Student: The target is a peptidoglycan-binding domain-containing protein from Roseobacteraceae.

Target sequence: MTTLKNLCGAMAFACLVPPQFGHAGGKDGEFVIRGIGYQQCAYINQDYSQNNIKQMELASWISGYVTHTNKTTDAIVDWLPIGDTSQFAALVSILCKSQPSYQIQDVVAALGRHFEPYHVHNKGVFQVVKSESHQVAIRPETIEVVQGLLAAQGYLPKEDVDGEFGPKTSQAILKFQEKTGRIQKTGVPDILTLFALLDRNK

Starting minibinder: MKKRYVVVQDKDGDFYIVPEEEYKDFLIEEFGTDDEDDFNLWLVELPEDDNYLYFIELFLRLANPGKKVKIVPEKK

The two are predicted to dock like this:
Amino acid sequence: MTTLKNLCGAMAFACLVPPQFGHAGGKDGEFVIRGIGYQQCAYINQDYSQNNIKQMELASWISGYVTHTNKTTDAIVDWLPIGDTSQFAALVSILCKSQPSYQIQDVVAALGRHFEPYHVHNKGVFQVVKSESHQVAIRPETIEVVQGLLAAQGYLPKEDVDGEFGPKTSQAILKFQEKTGRIQKTGVPDILTLFALLDRNK
Amino acid sequence: MKKRYVVVQDKDGDFYIVPEEEYKDFLIEEFGTDDEDDFNLWLVELPEDDNYLYFIELFLRLANPGKKVKIVPEKK
């Protein structure tokens, strides 16, 4: 039971820290984490890629977390930028290797907050974007954000930021992936590429 | 095949990702001690030929604002 200290500046009545808007959790801001999100990263670090039960458990847990977040967060239609929750879960499993003692819920929450530029504000139709070995379901709104990040980093002309995936956008993604040198060159905005595109200090 | 690293967190909260076979020498060279009580240490095992080092380095930076994270190059 390690859910205590989830008071990230939230409060009890005796707390010297100013209250945030609304009071989440219990009297002292405590709350219970249910399911695999309660587990430490060590729980999945050994065998995630060979353990279909843990893969399903994590993806389902994330789906529930995201659904509630979408329902309760003003102005957000979808907290996740791509249609396949299992790709997001796979990224969580990779990031969990950084620290076995992190709680899985905290990794999911930190990644989702980091993905703020990708949060979806308009319900749109997923477009499936393909390379020979990879595909990503992604909305035009999210394609436009990806293009904007590529343009800001010098991989795509600004006039090509239009929310439409085509050969110029695919080539820009390939150049970004090649320059990073640490990402498979898929030419599509897969979850690892989306994460790396947000890295300002690289 | 998998490759193993030790993540070292020093007293300032900064992180170093060090090849497992080199981490004790790294502690002596960088900090003048191999007393592990002075550090937070943990093992990380990553697929060989995968670029997971970059992603865990990036996430440690994300999760620990204001802290430095360094991937220590392998010695020859």

All structures and binding outcomes here are computed predictions, not measurements.

What does Val44Ala/Ala63Val do to the binder?

Tutor: It is predicted to be severely damaging. Binder Val44 originally rests against target Lys97, and Ala63 against target Tyr102, but the mutant cannot be placed reliably. Lost packing at 44 or a branched side chain in the helix at 63 could be responsible.

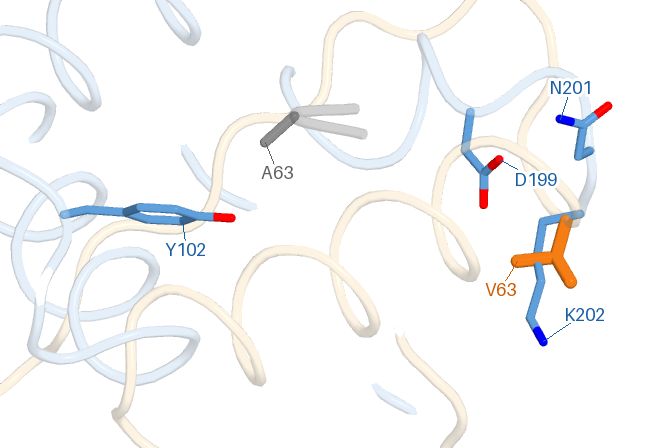
Ala63Val is overlaid on the earlier pose, with the old side chain gray, the new one orange, and target Tyr102, Asp199, Asn201 and Lys202 blue. Throughout, dashed lines are the polar contacts of just the one model drawn; the discussion ignores those that don't recur across predictions.

Student: What about Asn51Ser/Leu58Ile?

Tutor: This mutant is more likely to bind, by the model, and becomes the incumbent, the design that subsequent changes build on. Both positions lie in the binder's second helix. Ile58 keeps leucine's packing against target Phe195 and Asp199, while Ser51 gives up a hydrogen bond to the backbone of target Arg182. Binder Tyr54 also loses its bond to Asp199, but binder Phe55 gains contact with target Ile94, so nonpolar packing may compensate.

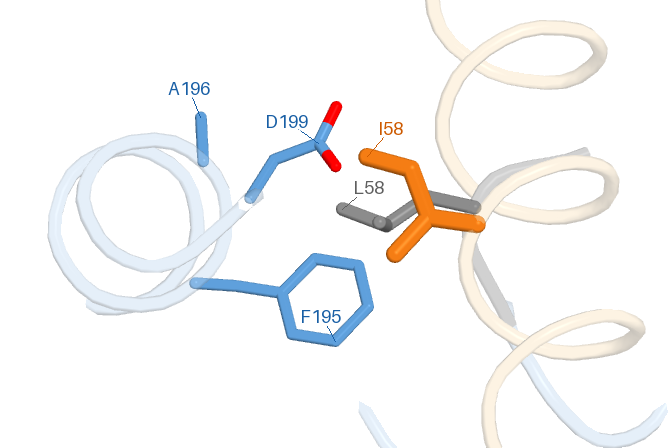
Leu58Ile is shown with target Phe195, Ala196 and Asp199.

Student: How does Trp42Tyr/Tyr52Val/Phe55Val/Phe59Trp fare?

Tutor: It is predicted to be damaging. The binder shifts, and position 42, on its third strand, trades a hydrogen bond to the backbone of target Ser98 for contacts near the target's N-terminus. Trp59 still meets target Leu95 and Ala110 but leaves Tyr102 and Val107. The altered side-chain sizes may fit the original site poorly.

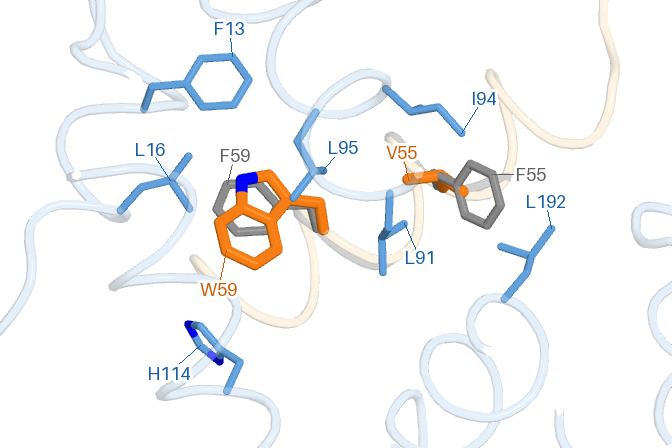
Phe59Trp/Phe55Val appears near target Ile94, Leu95 and His114, with the old binder overlaid on the new pose.

Student: And Leu46Phe/Phe55His/Ile56Lys/Phe59Glu?

Tutor: By the model, it is far less likely to bind, and no dependable pose emerges. In the incumbent, Phe55 lies against target Ile94, Ile183, Leu192 and Phe195, and Phe59 against target Leu95, Tyr102, Val107 and Ala110. Burying polar or charged groups in these greasy patches is probably costly, though no single change is isolated.

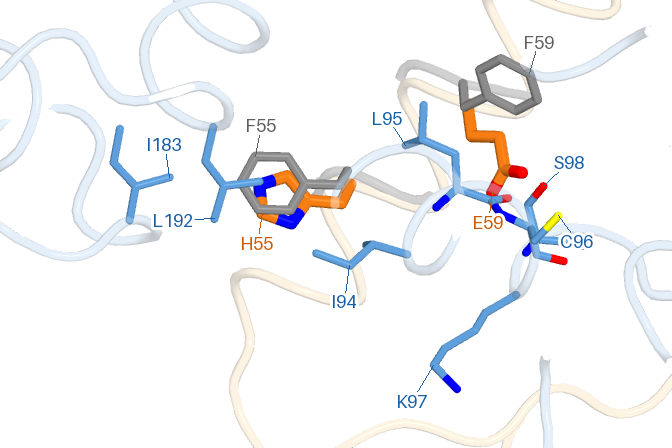
Phe55His/Phe59Glu is overlaid on the earlier pose near target Ile94, Leu95, Ile183 and Leu192.

Student: What happens with Val44Asp/Ile56Leu/Arg61Lys/Asn64Met?

Tutor: The combination is predicted to be very damaging. The incumbent's Arg61 forms a salt bridge with target Asp199, its Asn64 hydrogen-bonds to target Tyr102, and its Val44 and Ile56 lie by target Lys97 and Ser98. Methionine cannot reproduce that hydrogen bond, and aspartate generally suits strands poorly, but without a trustworthy pose the cause stays open.

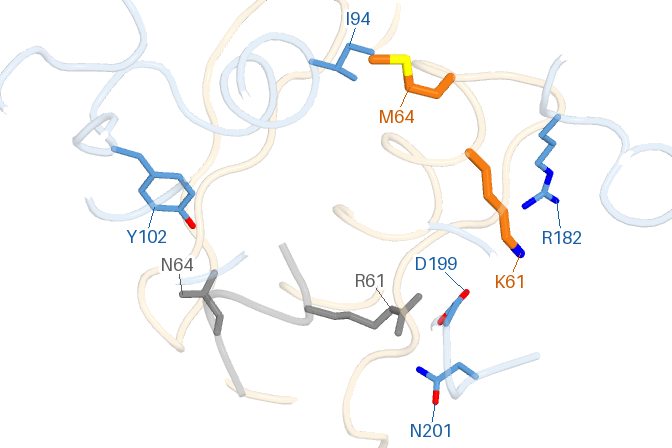
Asn64Met/Arg61Lys is overlaid on the earlier pose near target Tyr102, Asp199 and Asn201.

Student: What of Leu43Met/Phe55Ala/Leu60Ile/Leu62Ile?

Tutor: That mutant is less likely to bind, by the model. Both isoleucines keep the leucines' partners, and position 43 stays marginal. Ala55, however, reaches only target Phe195, leaving the rest of phenylalanine's patch. The missing ring is a plausible cause, although binder Asn64 also loses its hydrogen bond.

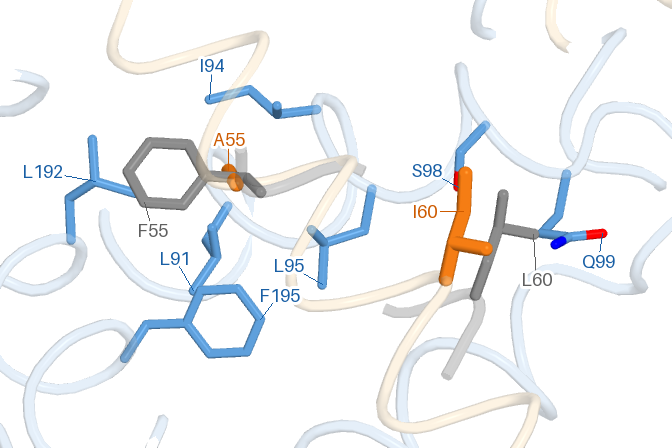
Phe55Ala/Leu60Ile is shown with target Ile94, Ser98, Leu192 and Phe195.

Student: What does Leu62Glu do?

Tutor: It is predicted to be strongly damaging. Binder Leu62 sits against target His114 and Phe195. Glutamate gains a hydrogen bond to His114 and a salt bridge with target Arg200, but leaves Phe195, while binder Phe55 and Ala63 also lose packing. The new polar bonds may not repay the cost of taking a charge out of water.

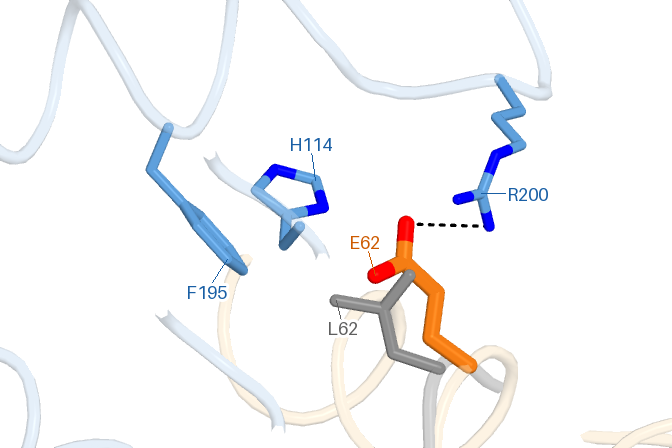
Leu62Glu is shown with target His114, Phe195 and Arg200.

Student: And Lys11Ser?

Tutor: The change is predicted to be tolerated, without gain, so the incumbent stays. Neither side chain at this binder loop position makes lasting contact with the target.

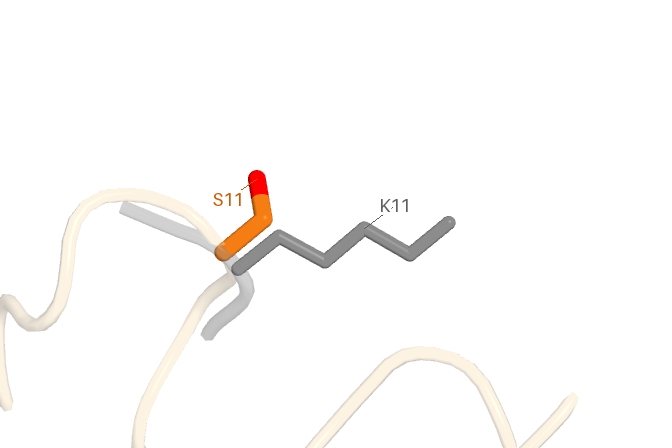
Lys11Ser is shown with no target residue close enough to draw.

Student: How about Ala63Gln?

Tutor: The model makes this mutant less likely to bind. Glutamine leans on target Tyr102 as alanine does, but the neighboring binder Asn64 loses its hydrogen bond to that tyrosine, which may be the cost in this particular design.

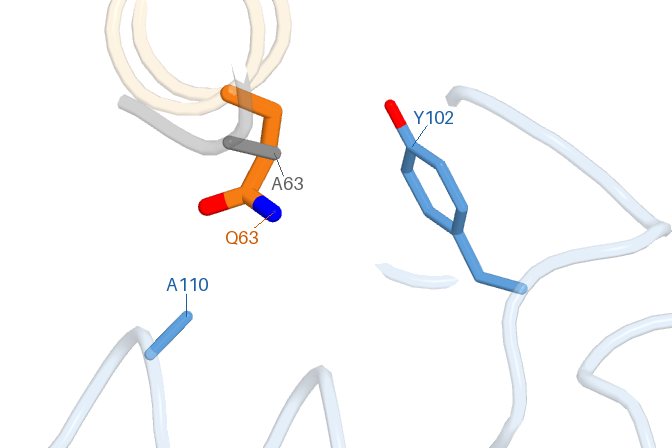
Ala63Gln is shown with target Tyr102 and Ala110.

Student: What comes of Trp42Leu/Leu62Ser?

Tutor: The pair is predicted to be tolerated, about level with the incumbent, and is not kept. Leu42 loses tryptophan's hydrogen bond and only grazes target Ser98 and Gln99, while Ser62 hydrogen-bonds to target His114. The binder shifts, and new packing by its Val44, Pro47 and Asp50 may offset the losses. Serine also leaves target Phe195, so glutamate's trouble at 62 may lie in its charge or size.

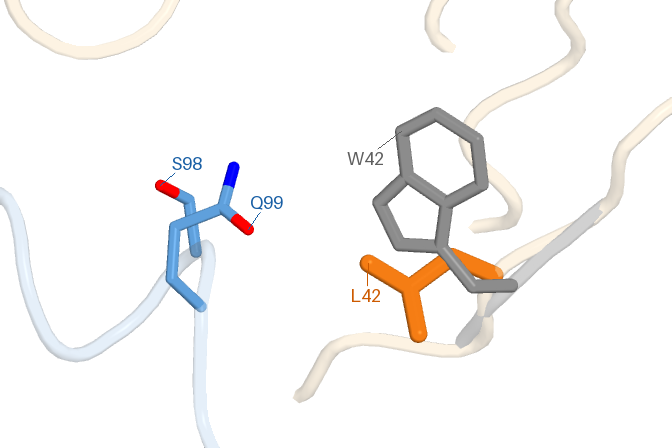
Trp42Leu appears near target Ser98 and Gln99, with the old binder overlaid on the new pose.

Student: And Tyr52Glu?

Tutor: It is predicted to be advantageous and joins the incumbent. Glutamate preserves tyrosine's packing against target Ile94 and adds a salt bridge with target Lys97. It probably suits this spot because its carbon stem can cover the nonpolar neighbor while its tip meets the positive charge.

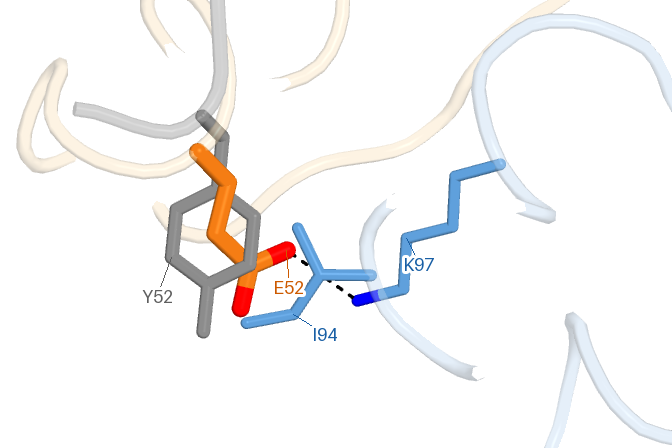
Tyr52Glu is shown with target Ile94 and Lys97.

Student: How does Ser51Tyr/Arg61Ala compare?

Tutor: It is less likely to bind, by the model. Tyr51 lies against target Arg182 and Leu192, where serine only brushes Arg182, but Ala61 forfeits the salt bridge with target Asp199. That loss may outweigh the added packing, though neither change appears alone.

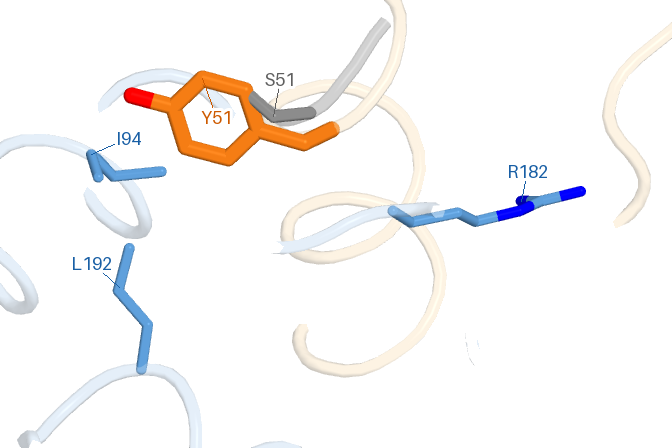
Ser51Tyr is shown with target Ile94, Arg182 and Leu192.

Student: What about Phe15Leu/Glu22Gln/Leu46Val/Ala63Gln?

Tutor: This set is predicted to be advantageous, and all four changes enter the incumbent. Binder positions 15 and 22 have no stable target contact before or after. Val46 loses leucine's contact with target Lys97, Gln63 stays against target Tyr102, and binder Val44 settles onto target Ser98. These contacts don't readily explain the gain, particularly as Ala63Gln alone is unfavorable in the earlier design.

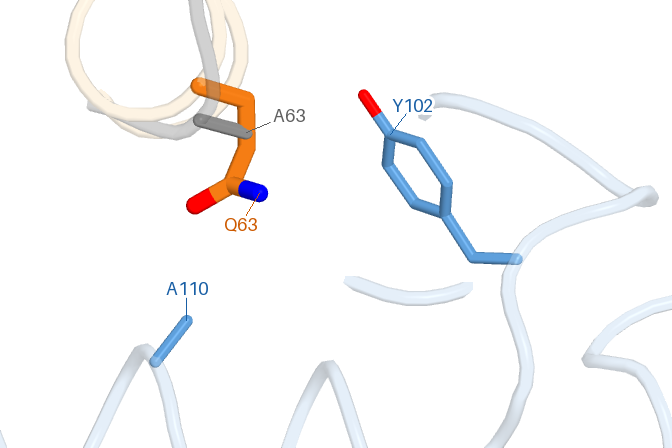
Ala63Gln is shown beside target Tyr102 and Ala110.

Student: And Trp42Phe/Tyr54Met/Ile56Met/Asn64Phe?

Tutor: By the model, the mutant is much less likely to bind, and its placement is uncertain. Phe42 lacks the ring NH with which tryptophan can bond to target Ser98, and Met54 replaces a ring lying across target Thr180, Arg182 and Ala196. Either loss could matter, as could the other two changes.

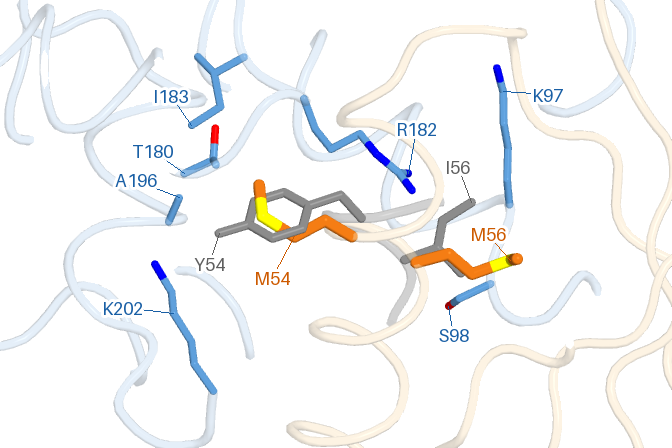
Tyr54Met/Ile56Met is overlaid on the earlier pose near target Ser98, Thr180, Arg182 and Ala196.

Student: What does Glu45Leu do?

Tutor: It is predicted to be damaging. Glu45, on the binder's third strand, only skims target Lys97, whereas leucine presses against target Ser98. Contacts are rearranged elsewhere: despite some gains, binder Trp42, Tyr54 and Phe59 lose target Pro100, Ala196 and Tyr102, respectively. The new contact may unsettle those rings.

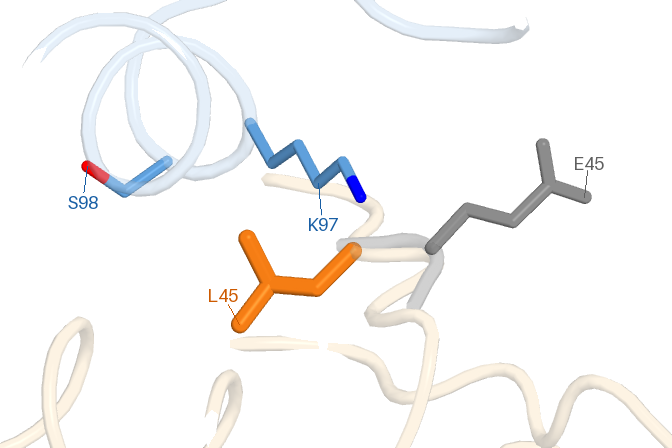
Glu45Leu appears near target Lys97 and Ser98, with the old binder overlaid on the new pose.

Student: How about Glu45Arg/Glu52Asp?

Tutor: The model finds this mutant less likely to bind. Asp52 keeps both the packing and the salt bridge, and Arg45 remains peripheral, but binder Phe59 swaps target Tyr102 and Val107 for His114 and Phe195. The shorter acid may tug the helix, or arginine may be unwelcome beside target Lys97.

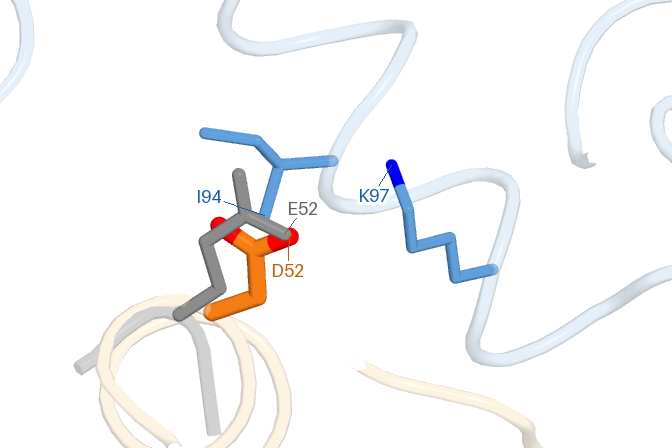
Glu52Asp is shown with target Ile94 and Lys97.

Student: And Glu21Lys?

Tutor: It is predicted to be tolerated, making little difference, and the incumbent stands. This position in the binder's first helix has no persistent target contact with either charge.

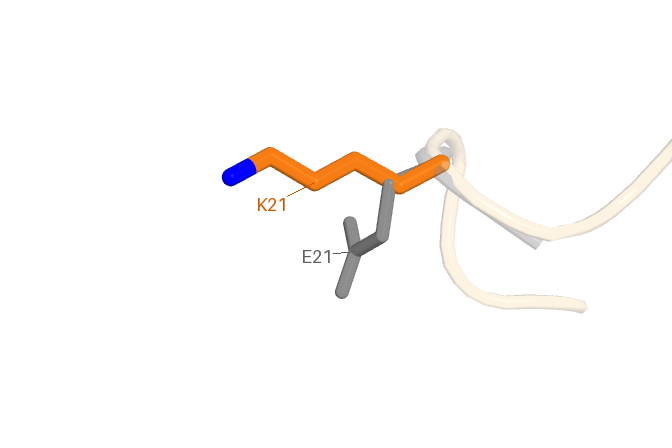
Glu21Lys is shown with no target residue near enough to draw.

Student: What happens with Trp42Thr/Tyr54Met/Ile56His/Phe59Ser?

Tutor: It is predicted to be highly damaging, with no convincing bound arrangement. Three aromatic side chains disappear together, and histidine replaces the isoleucine against target Ser98. Small, polar Ser59 probably cannot fill the patch around target Leu95 and Val107, though the blame cannot be divided.

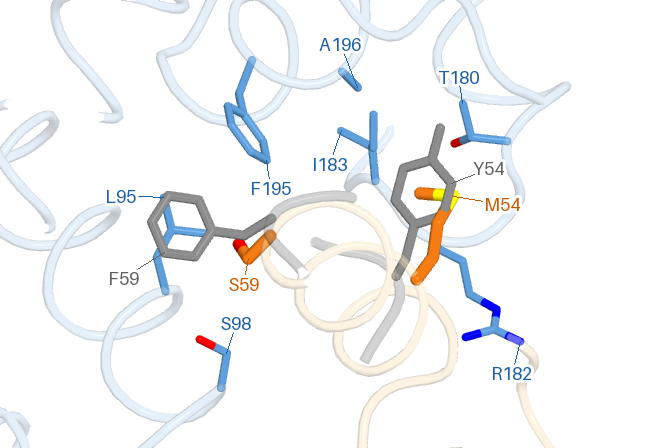
Phe59Ser/Tyr54Met is overlaid on the earlier pose near target Leu95, Thr180, Arg182 and Ala196.

Student: Which design comes out best overall?

Tutor: The one carrying Phe15Leu/Glu22Gln/Leu46Val/Asn51Ser/Tyr52Glu/Leu58Ile/Ala63Gln. By the model, it is far more likely to bind than the starting design, and its interface is predicted with confidence.

Final sequence: MKKRYVVVQDKDGDLYIVPEEQYKDFLIEEFGTDDEDDFNLWLVEVPEDDSELYFIEIFLRLQNPGKKVKIVPEKK

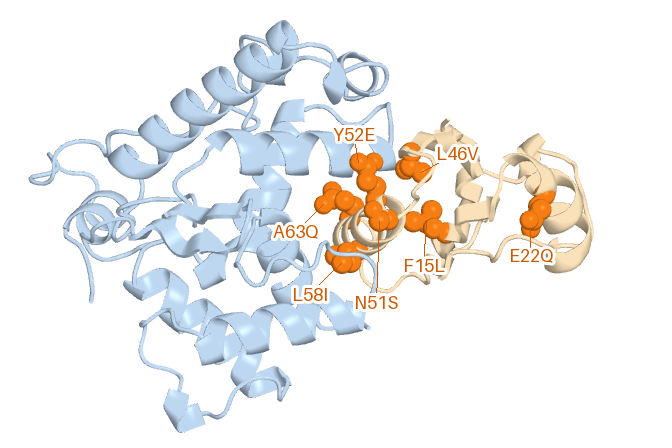
The whole final complex shows the target in pale blue and the binder in pale orange, with side chains that differ from the start as orange spheres.

Student: So what does this target want from a binder?

Tutor: The predictions favor a helix with a large nonpolar face. Binder Phe55 covers target Ile183, Leu192 and Phe195, and binder Phe59 covers target Leu95, Tyr102, Val107 and Ala110. Around them, the binder's Tyr54 lies against target Arg182, with its aliphatic Ile56, Ile58, Leu60 and Leu62 completing the face.

They also favor matched charges alongside that face: binder Glu52 opposite target Lys97, the only gain traced to a single change, and binder Arg61 opposite target Asp199. On the binder's third strand, Trp42 bonds to the backbone of target Ser98, although leucine there is tolerated together with Leu62Ser.

The predictions argue against shrinking the two phenylalanines or making them polar, though that evidence comes from combined changes. They also disfavor glutamate at binder position 62 and leucine at 45, both of which gain a local contact while packing is lost elsewhere.